# Mutating an antibody Fv against a Shouchella helix-turn-helix regulator

A protein surface that mixes charged and nonpolar groups poses a difficult chemical problem, because a binder must cover the hydrocarbon without stranding the charges away from water. The target here, a helix-turn-helix transcriptional regulator from Shouchella (possibly a single domain of it), presented such a surface, with lysines and aspartates lying among aliphatic and aromatic side chains.

Target sequence: MNKVKIRLKDPEQLKLILIKSGLSQSALAKKASTSPAYVNQILNGVKNPGPKMAKALADALDLGFDDIFFIENVS

Starting Fv: VH: QVQLVQSGAEVKKPGSSVKVSCKASGGTLRNLSLSWVRQAPGQGLEWMGRIAQLFGLLNYAQKFQGRVTITADKSTSTAYMELSSLRSEDTAVYYCARFGKPDSPFGEDSETNVWGQGTAVTVSS VL: DIQMTQSPSSLSASVGDRVTITCRASQSILDDVSWYQQKPGKAPKLLIYAADNLDSGVPSRFSGSGSGTDFTLTITSLQPEDFATYYCQQRLSSSVTFGQGTKVEIK

This is the structural model for those sequences.
């Protein structure tokens, strides 16, 4: 089975939107029931979220998974 | 809680356009993703498209691509759906809706599933 | 687009019956299924989100299950007020889709 990773489509654009909206990484983490440190690691590409965490982050933004994430096959 | 209030019923002729409004009260549309769903008489729910203005996202169902235009006005917290080149099969109730999760961890945020009351549009000669 | 195939299209049942409605997605949608109840002349009302979580105020006789592609809504003891049409929904993709609906009629 091919290994898959879940990545942000446009990490820099998302960071800019959070800044302009006043929705902090801490607020996003609370909405997704996770820590601010983990959200920061995902936004900076240090960690790839699993399917449930990716969905929770998208839900916290009132978006669908495909709006902000994509699945990358890594062989 | 956010409430979605829609404009009133309309009767239209084939070939014309209709523009339905959806005003958010108790919150703003800037931070909200808002969808349009229609339901023809005796038929199921049909998603038409959505706008997530904060993220610059606008998506239309393929069936309506080219005929539907969804917009939002930040200053009035009002979204609009315009359907052009109307035909008799466009006779339906049109809803605006927000598909947020009910148990959002945001305290004062309106992260609820909310539907407007519906707008009946009749297309007839 | 992710197709949501709902069955049956209609059913008739007596008060007290157990009712099961199924929804199948054309591809995996994780647990991203919501179930709605709609009564004539009304907007749909959310019952279940994320496959198996009851919305606030929804009676415990309603339950949801499933993951991936196959999902069910169950009413364990049908009541007269449960006469309605039920819809499943996915929002995993940027294009939201609904099942075709299941009309539940009380005998």
């Amino acid at each position: 089975m091919n290994k898959v990773k879940i990545r942000l489509k446009d990490p820099e654009q998302l960071k800019l939107i959070l800044i302009k909206s006043g929705l902090s990484q801490s607020a996003l983490a609370k909405k997704a029931s996770t820590s601010p440190a983990y959200v920061n690691q995902i936004l900076n590409g240090v960690k790839n979220p699993g399917p449930k965490m990716a969905k929770a982050l998208a839900d916290a933004l009132d978006l669908g998974f495909d709006d902000i994430f994509f699945i990358e096959n890594v062989s | 809680q956010v409430q979605l209030v829609q404009s009133g019923a309309e009767v239209k002729k084939p070939g014309s356009s209709v523009k339905v409004s959806c005003k958010a009260s108790g919150g703003t549309l800037r931070n909200l993703s808002l969808s349009w769903v229609r339901q023809a008489p005796g038929q199921g729910l049909e998603w038409m498209g959505r706008i997530a203005q904060l993220f610059g996202l606008l998506n239309y169902a393929q069936k309506f691509q080219g005929r539907v235009t969804i917009t939002a006005d930040k200053s009035t917290s009002t979204a609009y759906m315009e359907l052009s080149s109307l035909r008799s099969e466009d006779t339906a109730v049109y809803y605006c809706a927000r598909f947020g999760k009910p148990d959002s961890p945001f305290g004062e945020d309106s992260e609820t599933n909310v539907w407007g009351q519906g707008t009946a549009v009749t297309v007839s000669s | 687009d992710i197709q949501m195939t709902q069955s049956p299209s209609s059913l008739s049942a007596s008060v007290g019956d157990r009712v099961t409605i199924t929804c199948r997605a054309s591809q995996s949608i994780l647990d991203d299924v919501s179930w709605y109840q709609q009564k004539p002349g009304k907007a749909p009302k959310l019952l279940i989100y994320a496959a198996d979580n009851l919305d606030s105020g929804v009676p415990s006789r309603f339950s949801g299950s499933g993951s991936g592609t196959d999902f069910t809504l169950t009413i364990t003891s049908l009541q007269p007020e449960d006469f309605a049409t039920y819809y499943c929904q996915q929002r995993l993709s940027s294009s939201v889709t609904f099942g075709q609906g299941t009309k539940v009629e009380i005998k």

All structures and changes in binding came from computation, and none was measured. Binder residues are marked HC or LC for the heavy or light chain, with sequential numbering along each, and unmarked residues belong to the target. Each variant was compared with its parent, the best design up to that point.

## LC R91→K

LC R91, in CDR-L3, formed a salt bridge with target D59. Replacing it with lysine increased predicted affinity, and the variant became the parent. The lysine only grazed D59 and G64, while HC D103 gained a backbone hydrogen bond to K31 and HC P105 met A60. The benefit may have come from this resettling of CDR-H3, since the local contacts did not explain it.

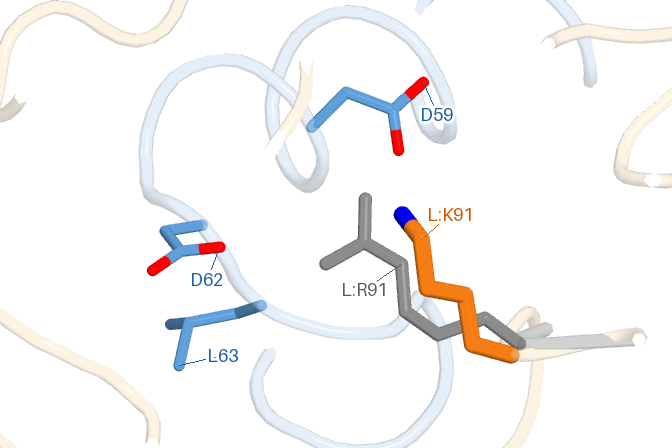
LC R91→K beside target D59, D62 and L63, with the old side chain in gray, the new one in orange and target residues in blue. Dashes in these pictures mark polar contacts in a single prediction; the discussion ignores those that don't recur across predictions.

## LC S94→K

LC S94, also in CDR-L3, was hydrogen-bonded to target D67. The predicted effect of lysine was strongly negative, and serine stayed. The complex could not be modelled reliably. Although a positive charge might seem suited to D66 and D67, the long side chain may not have fitted.

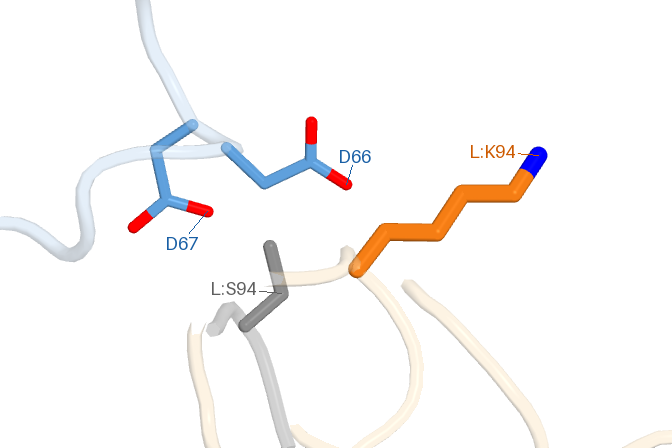
LC S94→K near target D66 and D67.

## LC S94→D

The same serine, with its bond to D67, was next changed to aspartate. This variant also ranked far worse and yielded no trustworthy structure. Repulsion from D66 and D67 was plausible, but the rejection of both charges suggested a need for a small, neutral hydrogen-bonding group.

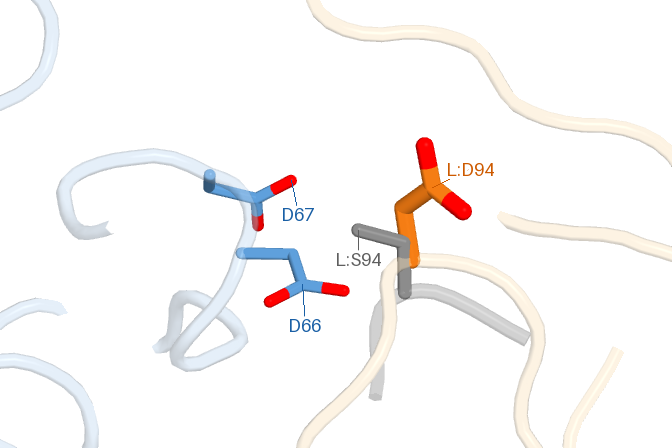
LC S94→D alongside target D66 and D67.

## HC F55→Y

HC F55, in CDR-H2, rested on a nonpolar patch formed by target I17, L61 and L63. Tyrosine produced a large increase in predicted affinity and was carried forward. It kept those contacts, reached S21, and hydrogen-bonded to the L61 backbone and, through its own backbone, to K20. The Fv also shifted, bringing HC K101 against D62 and out of its close approach to the like-charged K55. The gain may therefore have reflected the new seating as much as the hydroxyl itself.

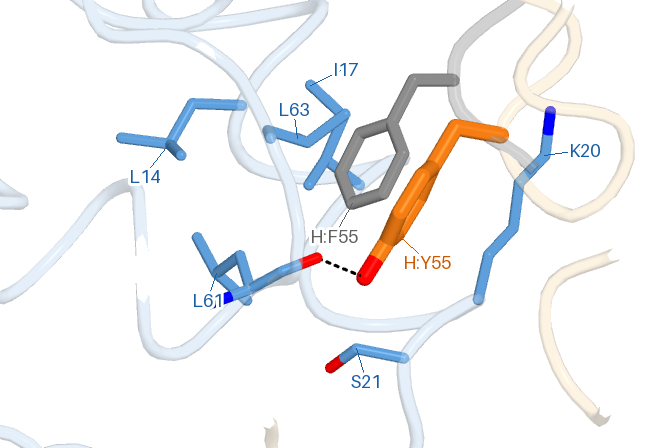
HC F55→Y among target I17, K20, S21, L61 and L63.

## HC Y55→G

Glycine was then substituted for the tyrosine that spanned I17, S21, L61 and L63. Predicted affinity fell sharply, so tyrosine was retained. Only a glancing contact with I17 survived, and the Fv moved, separating HC L54 from K20. Removing the ring probably left the nonpolar patch uncovered.

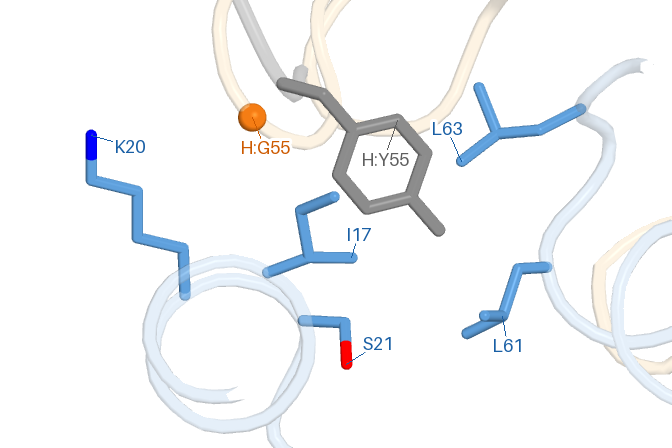
HC Y55→G with target I17, K20, S21, L61 and L63.

## HC Y55→L, HC R98→Y, HC S104→W and LC L30→T

In the parent, HC Y55 covered the nonpolar patch, HC R98 formed a salt bridge with D62, HC S104 made a backbone hydrogen bond to K31, and LC L30 lay against P51 and K55. Changing all four was predicted to be highly deleterious, and none was kept. No dependable binding geometry emerged. Losing the ring or the salt bridge could have been responsible, as could the bulk of tryptophan, but the effects were inseparable.

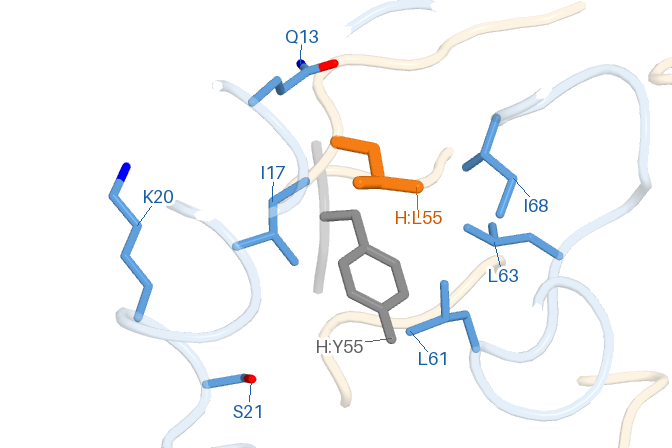
HC Y55→L, one mutation of this variant, near target I17, K20, S21, L61 and L63.

## HC S33→P

HC S33, in CDR-H1, made only marginal contact with target D62. The proline variant ranked far worse and was discarded. Proline did lie against D62, but HC Y55 lost S21 and L61, and HC K101 no longer rested on D62. Its rigid ring, which also removes the backbone NH, may have disturbed the neighbouring loops.

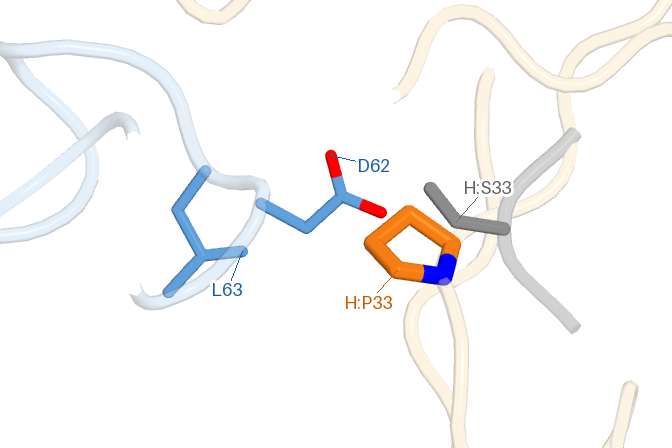
HC S33→P next to target D62 and L63.

## HC R30→S, HC N31→K, HC L57→I and HC T112→L

HC N31 was hydrogen-bonded to D62 and HC L57 touched L63 and D67, whereas HC R30 and HC T112 had no persistent partner on the target. Together, the mutations were predicted to be neutral, leaving the parent unchanged. The lysine scarcely reached D62, the isoleucine kept only L63, and the other two positions remained unengaged. The lost contacts were probably minor, although opposing effects could have cancelled.

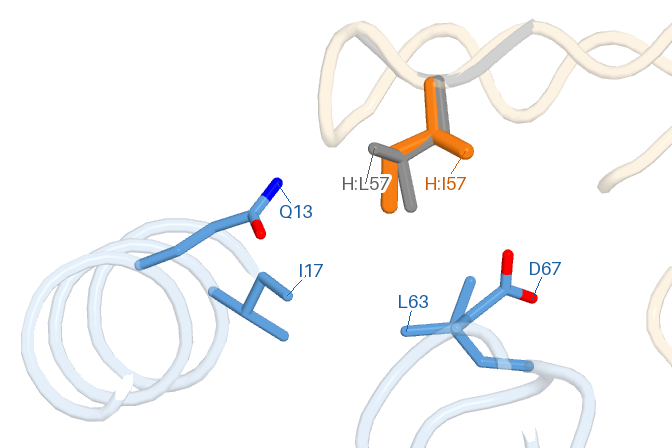
HC L57→I, one mutation of this variant, with target Q13, I17, L63 and D67.

## LC L92→R

LC L92, in CDR-L3, leaned on target K55 and F65 and shared a backbone-to-backbone hydrogen bond with F65. Arginine left predicted affinity about the same and was not adopted. It gave up K55 but preserved both interactions with F65, suggesting that its aliphatic stem could stand in for leucine.

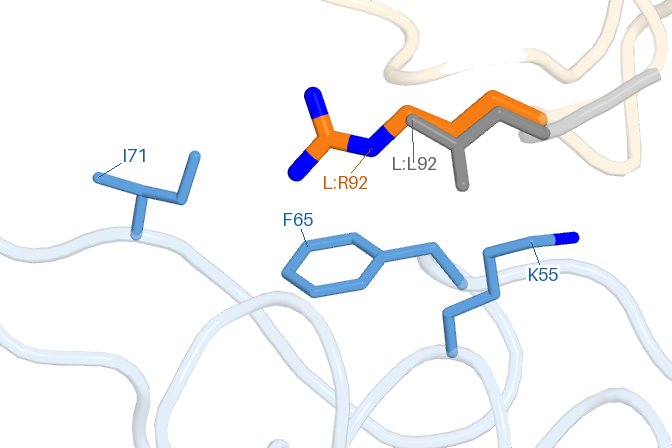
LC L92→R with target K55, F65 and I71.

## LC L92→D

Aspartate was tried in place of the same leucine, which touched K55 and F65. Here the predicted effect was strongly negative, and leucine remained. A salt bridge with K55 did form, but the residue left F65, its backbone bonded to D66 instead, and the Fv was displaced. The ion pair apparently could not repay the loss of contact with the aromatic ring.

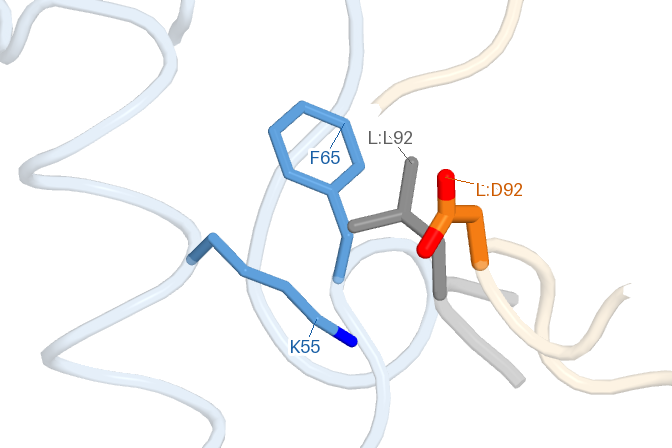
LC L92→D beside target K55 and F65.

## LC L92→M

Methionine was also substituted for this leucine at K55 and F65. The variant ranked level with the parent, which was kept. Methionine reproduced the leucine's contacts, including the backbone bond, as might be expected of a flexible nonpolar chain. A salt bridge between LC D31 and K55 disappeared without evident cost.

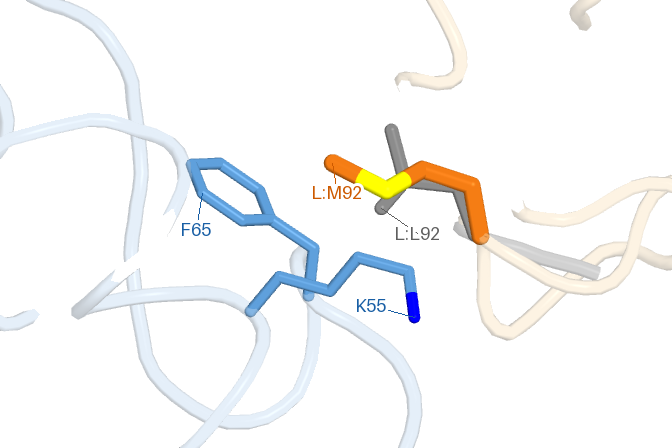
LC L92→M against target K55 and F65.

## HC S33→N, HC D103→N, HC G107→V and LC L92→F

Before mutation, HC S33 grazed D62, HC D103 skirted K31, D59 and A60, HC G107 made no lasting contact, and LC L92 lay on K55 and F65. The combination was predicted to be beneficial and became the new parent. HC N33 hydrogen-bonded to both the side chain and backbone of D62, and HC V107 settled against that residue. LC F92 preserved the leucine's contacts, HC N103 remained peripheral, and HC S104 gained a hydrogen bond to the A60 backbone. A closer fit around D62, or one less negative charge near D59, may have helped, but no single mutation could be credited.

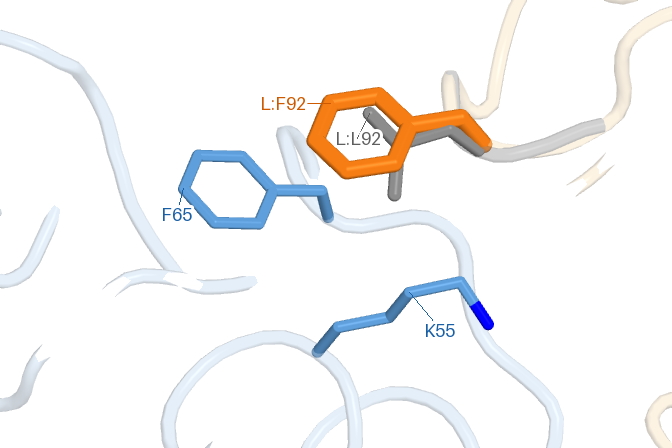
LC L92→F, one mutation of this variant, with target K55 and F65.

## HC N31→R, HC Y55→N, HC F99→M and LC F92→R

HC N31 was bonded to D62, HC Y55 occupied the nonpolar patch, HC F99 brushed D62, and LC F92 touched K55 and F65. Predicted affinity decreased greatly when all four were replaced, and the parent stood. HC N55 reached only I17, HC R31 lost the hydrogen bond, HC M99 was disengaged, and LC R92 still held F65. HC K101 also lost its salt bridge with D59. Given the glycine result, removal of the HC Y55 ring was a likely contributor, although it was not isolated here.

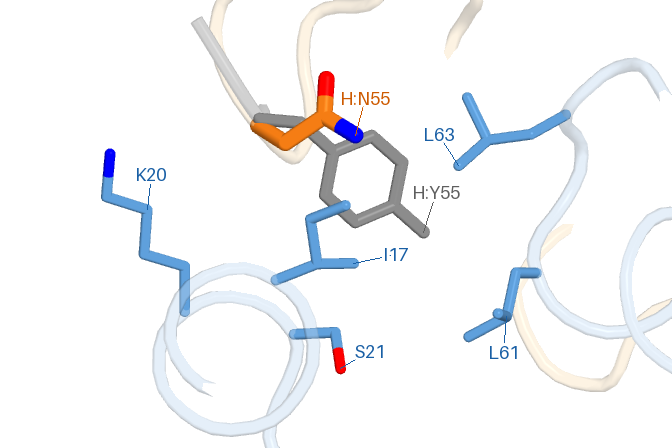
HC Y55→N, one mutation of this variant, among target I17, K20, S21, L61 and L63.

## LC D31→S

LC D31, in CDR-L1, by now only skimmed target K55. Serine was predicted to be neutral and was not carried forward. It made no consistent contact with the target, suggesting that the acidic group had contributed little in this parent.

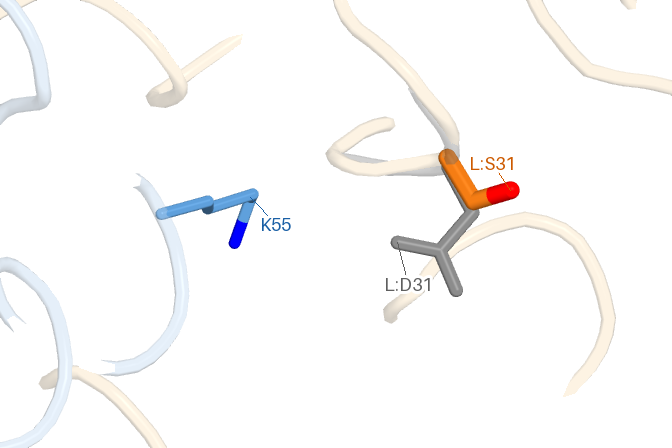
LC D31→S near target K55.

## HC Y55→F

This reversion removed the hydroxyl from the tyrosine, which touched I17, S21, L61 and L63 and hydrogen-bonded to K20 and L61. Predicted affinity was essentially unchanged, and tyrosine stayed. Phenylalanine lay against I17, K20, S21 and L63 without either hydrogen bond. The ring thus appeared sufficient in this parent, and the large earlier gain from tyrosine probably depended on the surrounding sequence and seating.

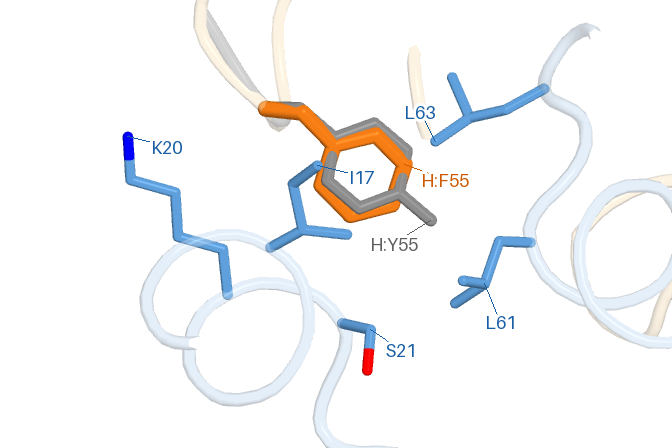
HC Y55→F with target I17, K20, S21, L61 and L63.

## HC V107→S

HC V107, in CDR-H3, sat against target D62. The serine variant ranked about equally and did not replace the parent. Serine lost that contact, and HC S104 let go of A60. Neither interaction therefore seemed necessary for the earlier joint improvement.

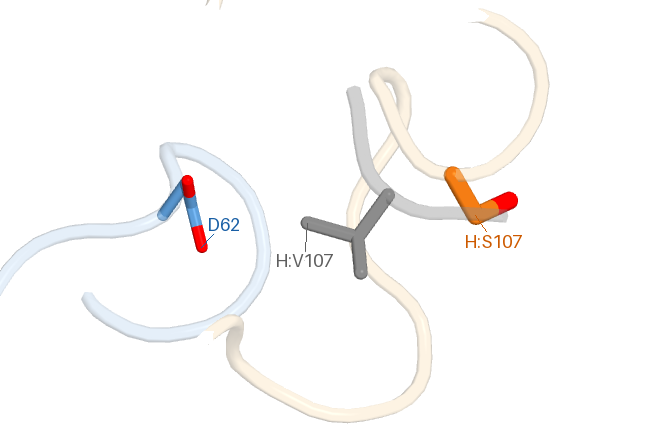
HC V107→S close to target D62.

## LC S93→M

LC S93, in CDR-L3, formed a hydrogen bond with target D66. The predicted effect of methionine was negligible, so serine was retained. The longer side chain lay across F65 and D66, perhaps exchanging a polar interaction for a nonpolar one of similar value.

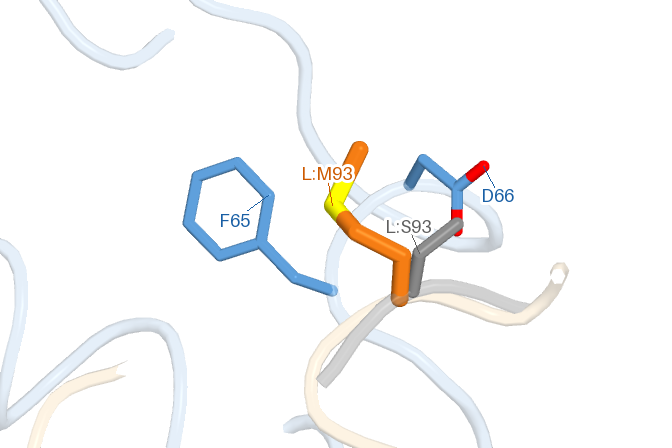
LC S93→M alongside target F65 and D66.

## HC P105→E

HC P105, in CDR-H3, rested against target L23 and K31. Glutamate made little difference to predicted affinity and was not adopted. It kept both contacts and added a salt bridge with K31 and a backbone-to-backbone hydrogen bond with A60. Meanwhile, HC N33 lost its bond to the D62 side chain and HC S104 drew back from A60. These losses, or the cost of desolvating the charges, may have offset the gains.

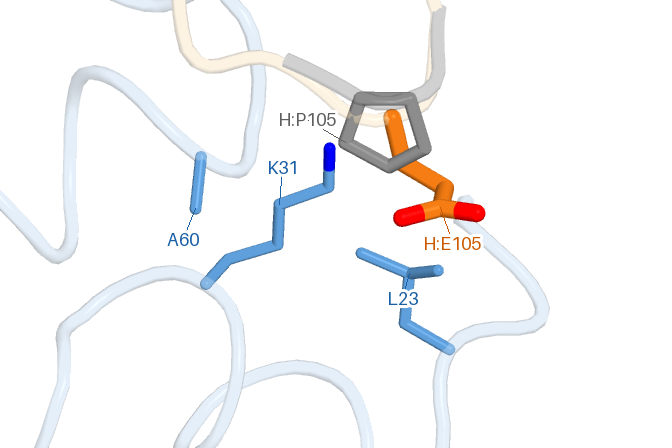
HC P105→E with target L23, K31 and A60.

## The resulting design and the needs of the site

The best design combined HC S33→N, HC F55→Y, HC D103→N, HC G107→V, LC R91→K and LC L92→F. It ranked far better than the starting Fv, and its interface was predicted with confidence.

Final Fv: VH: QVQLVQSGAEVKKPGSSVKVSCKASGGTLRNLNLSWVRQAPGQGLEWMGRIAQLYGLLNYAQKFQGRVTITADKSTSTAYMELSSLRSEDTAVYYCARFGKPNSPFVEDSETNVWGQGTAVTVSS VL: DIQMTQSPSSLSASVGDRVTITCRASQSILDDVSWYQQKPGKAPKLLIYAADNLDSGVPSRFSGSGSGTDFTLTITSLQPEDFATYYCQQKFSSSVTFGQGTKVEIK

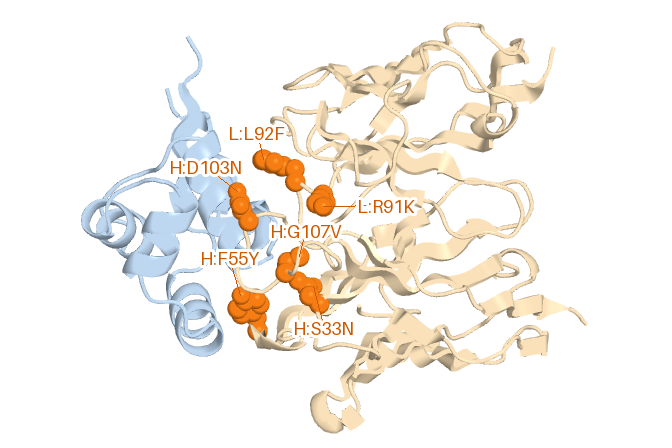
The whole final complex, with the target in pale blue, the binder in pale orange and side chains that differ from the start as orange spheres.

The predictions favored an aromatic ring at HC position 55, covering target I17, S21, L61 and L63, with tyrosine and phenylalanine comparable in the final background. At LC position 92 they favored a side chain with enough hydrocarbon to lie on F65 while the backbone hydrogen-bonded to it. Leucine, methionine, arginine and phenylalanine were all accommodated there. At LC position 94, beside D66 and D67, serine was preferred to either charge, and at LC position 91 lysine was preferred to arginine.

Around these positions, the model matched the target's aspartates with basic and amide groups. HC R50 paired with D67 and HC K101 with D59, while HC R98, HC N31 and HC N33 converged on D62. HC F106 covered L23 and L61, although it, like those salt bridges, was never tested by a mutation of its own.

The predictions argued against removing the ring at HC position 55, placing proline at HC position 33, charging LC position 94 or putting aspartate at LC position 92. New salt bridges to K31 or K55 brought no predicted advantage, and preserving the nonpolar contacts appeared to matter more than adding ion pairs.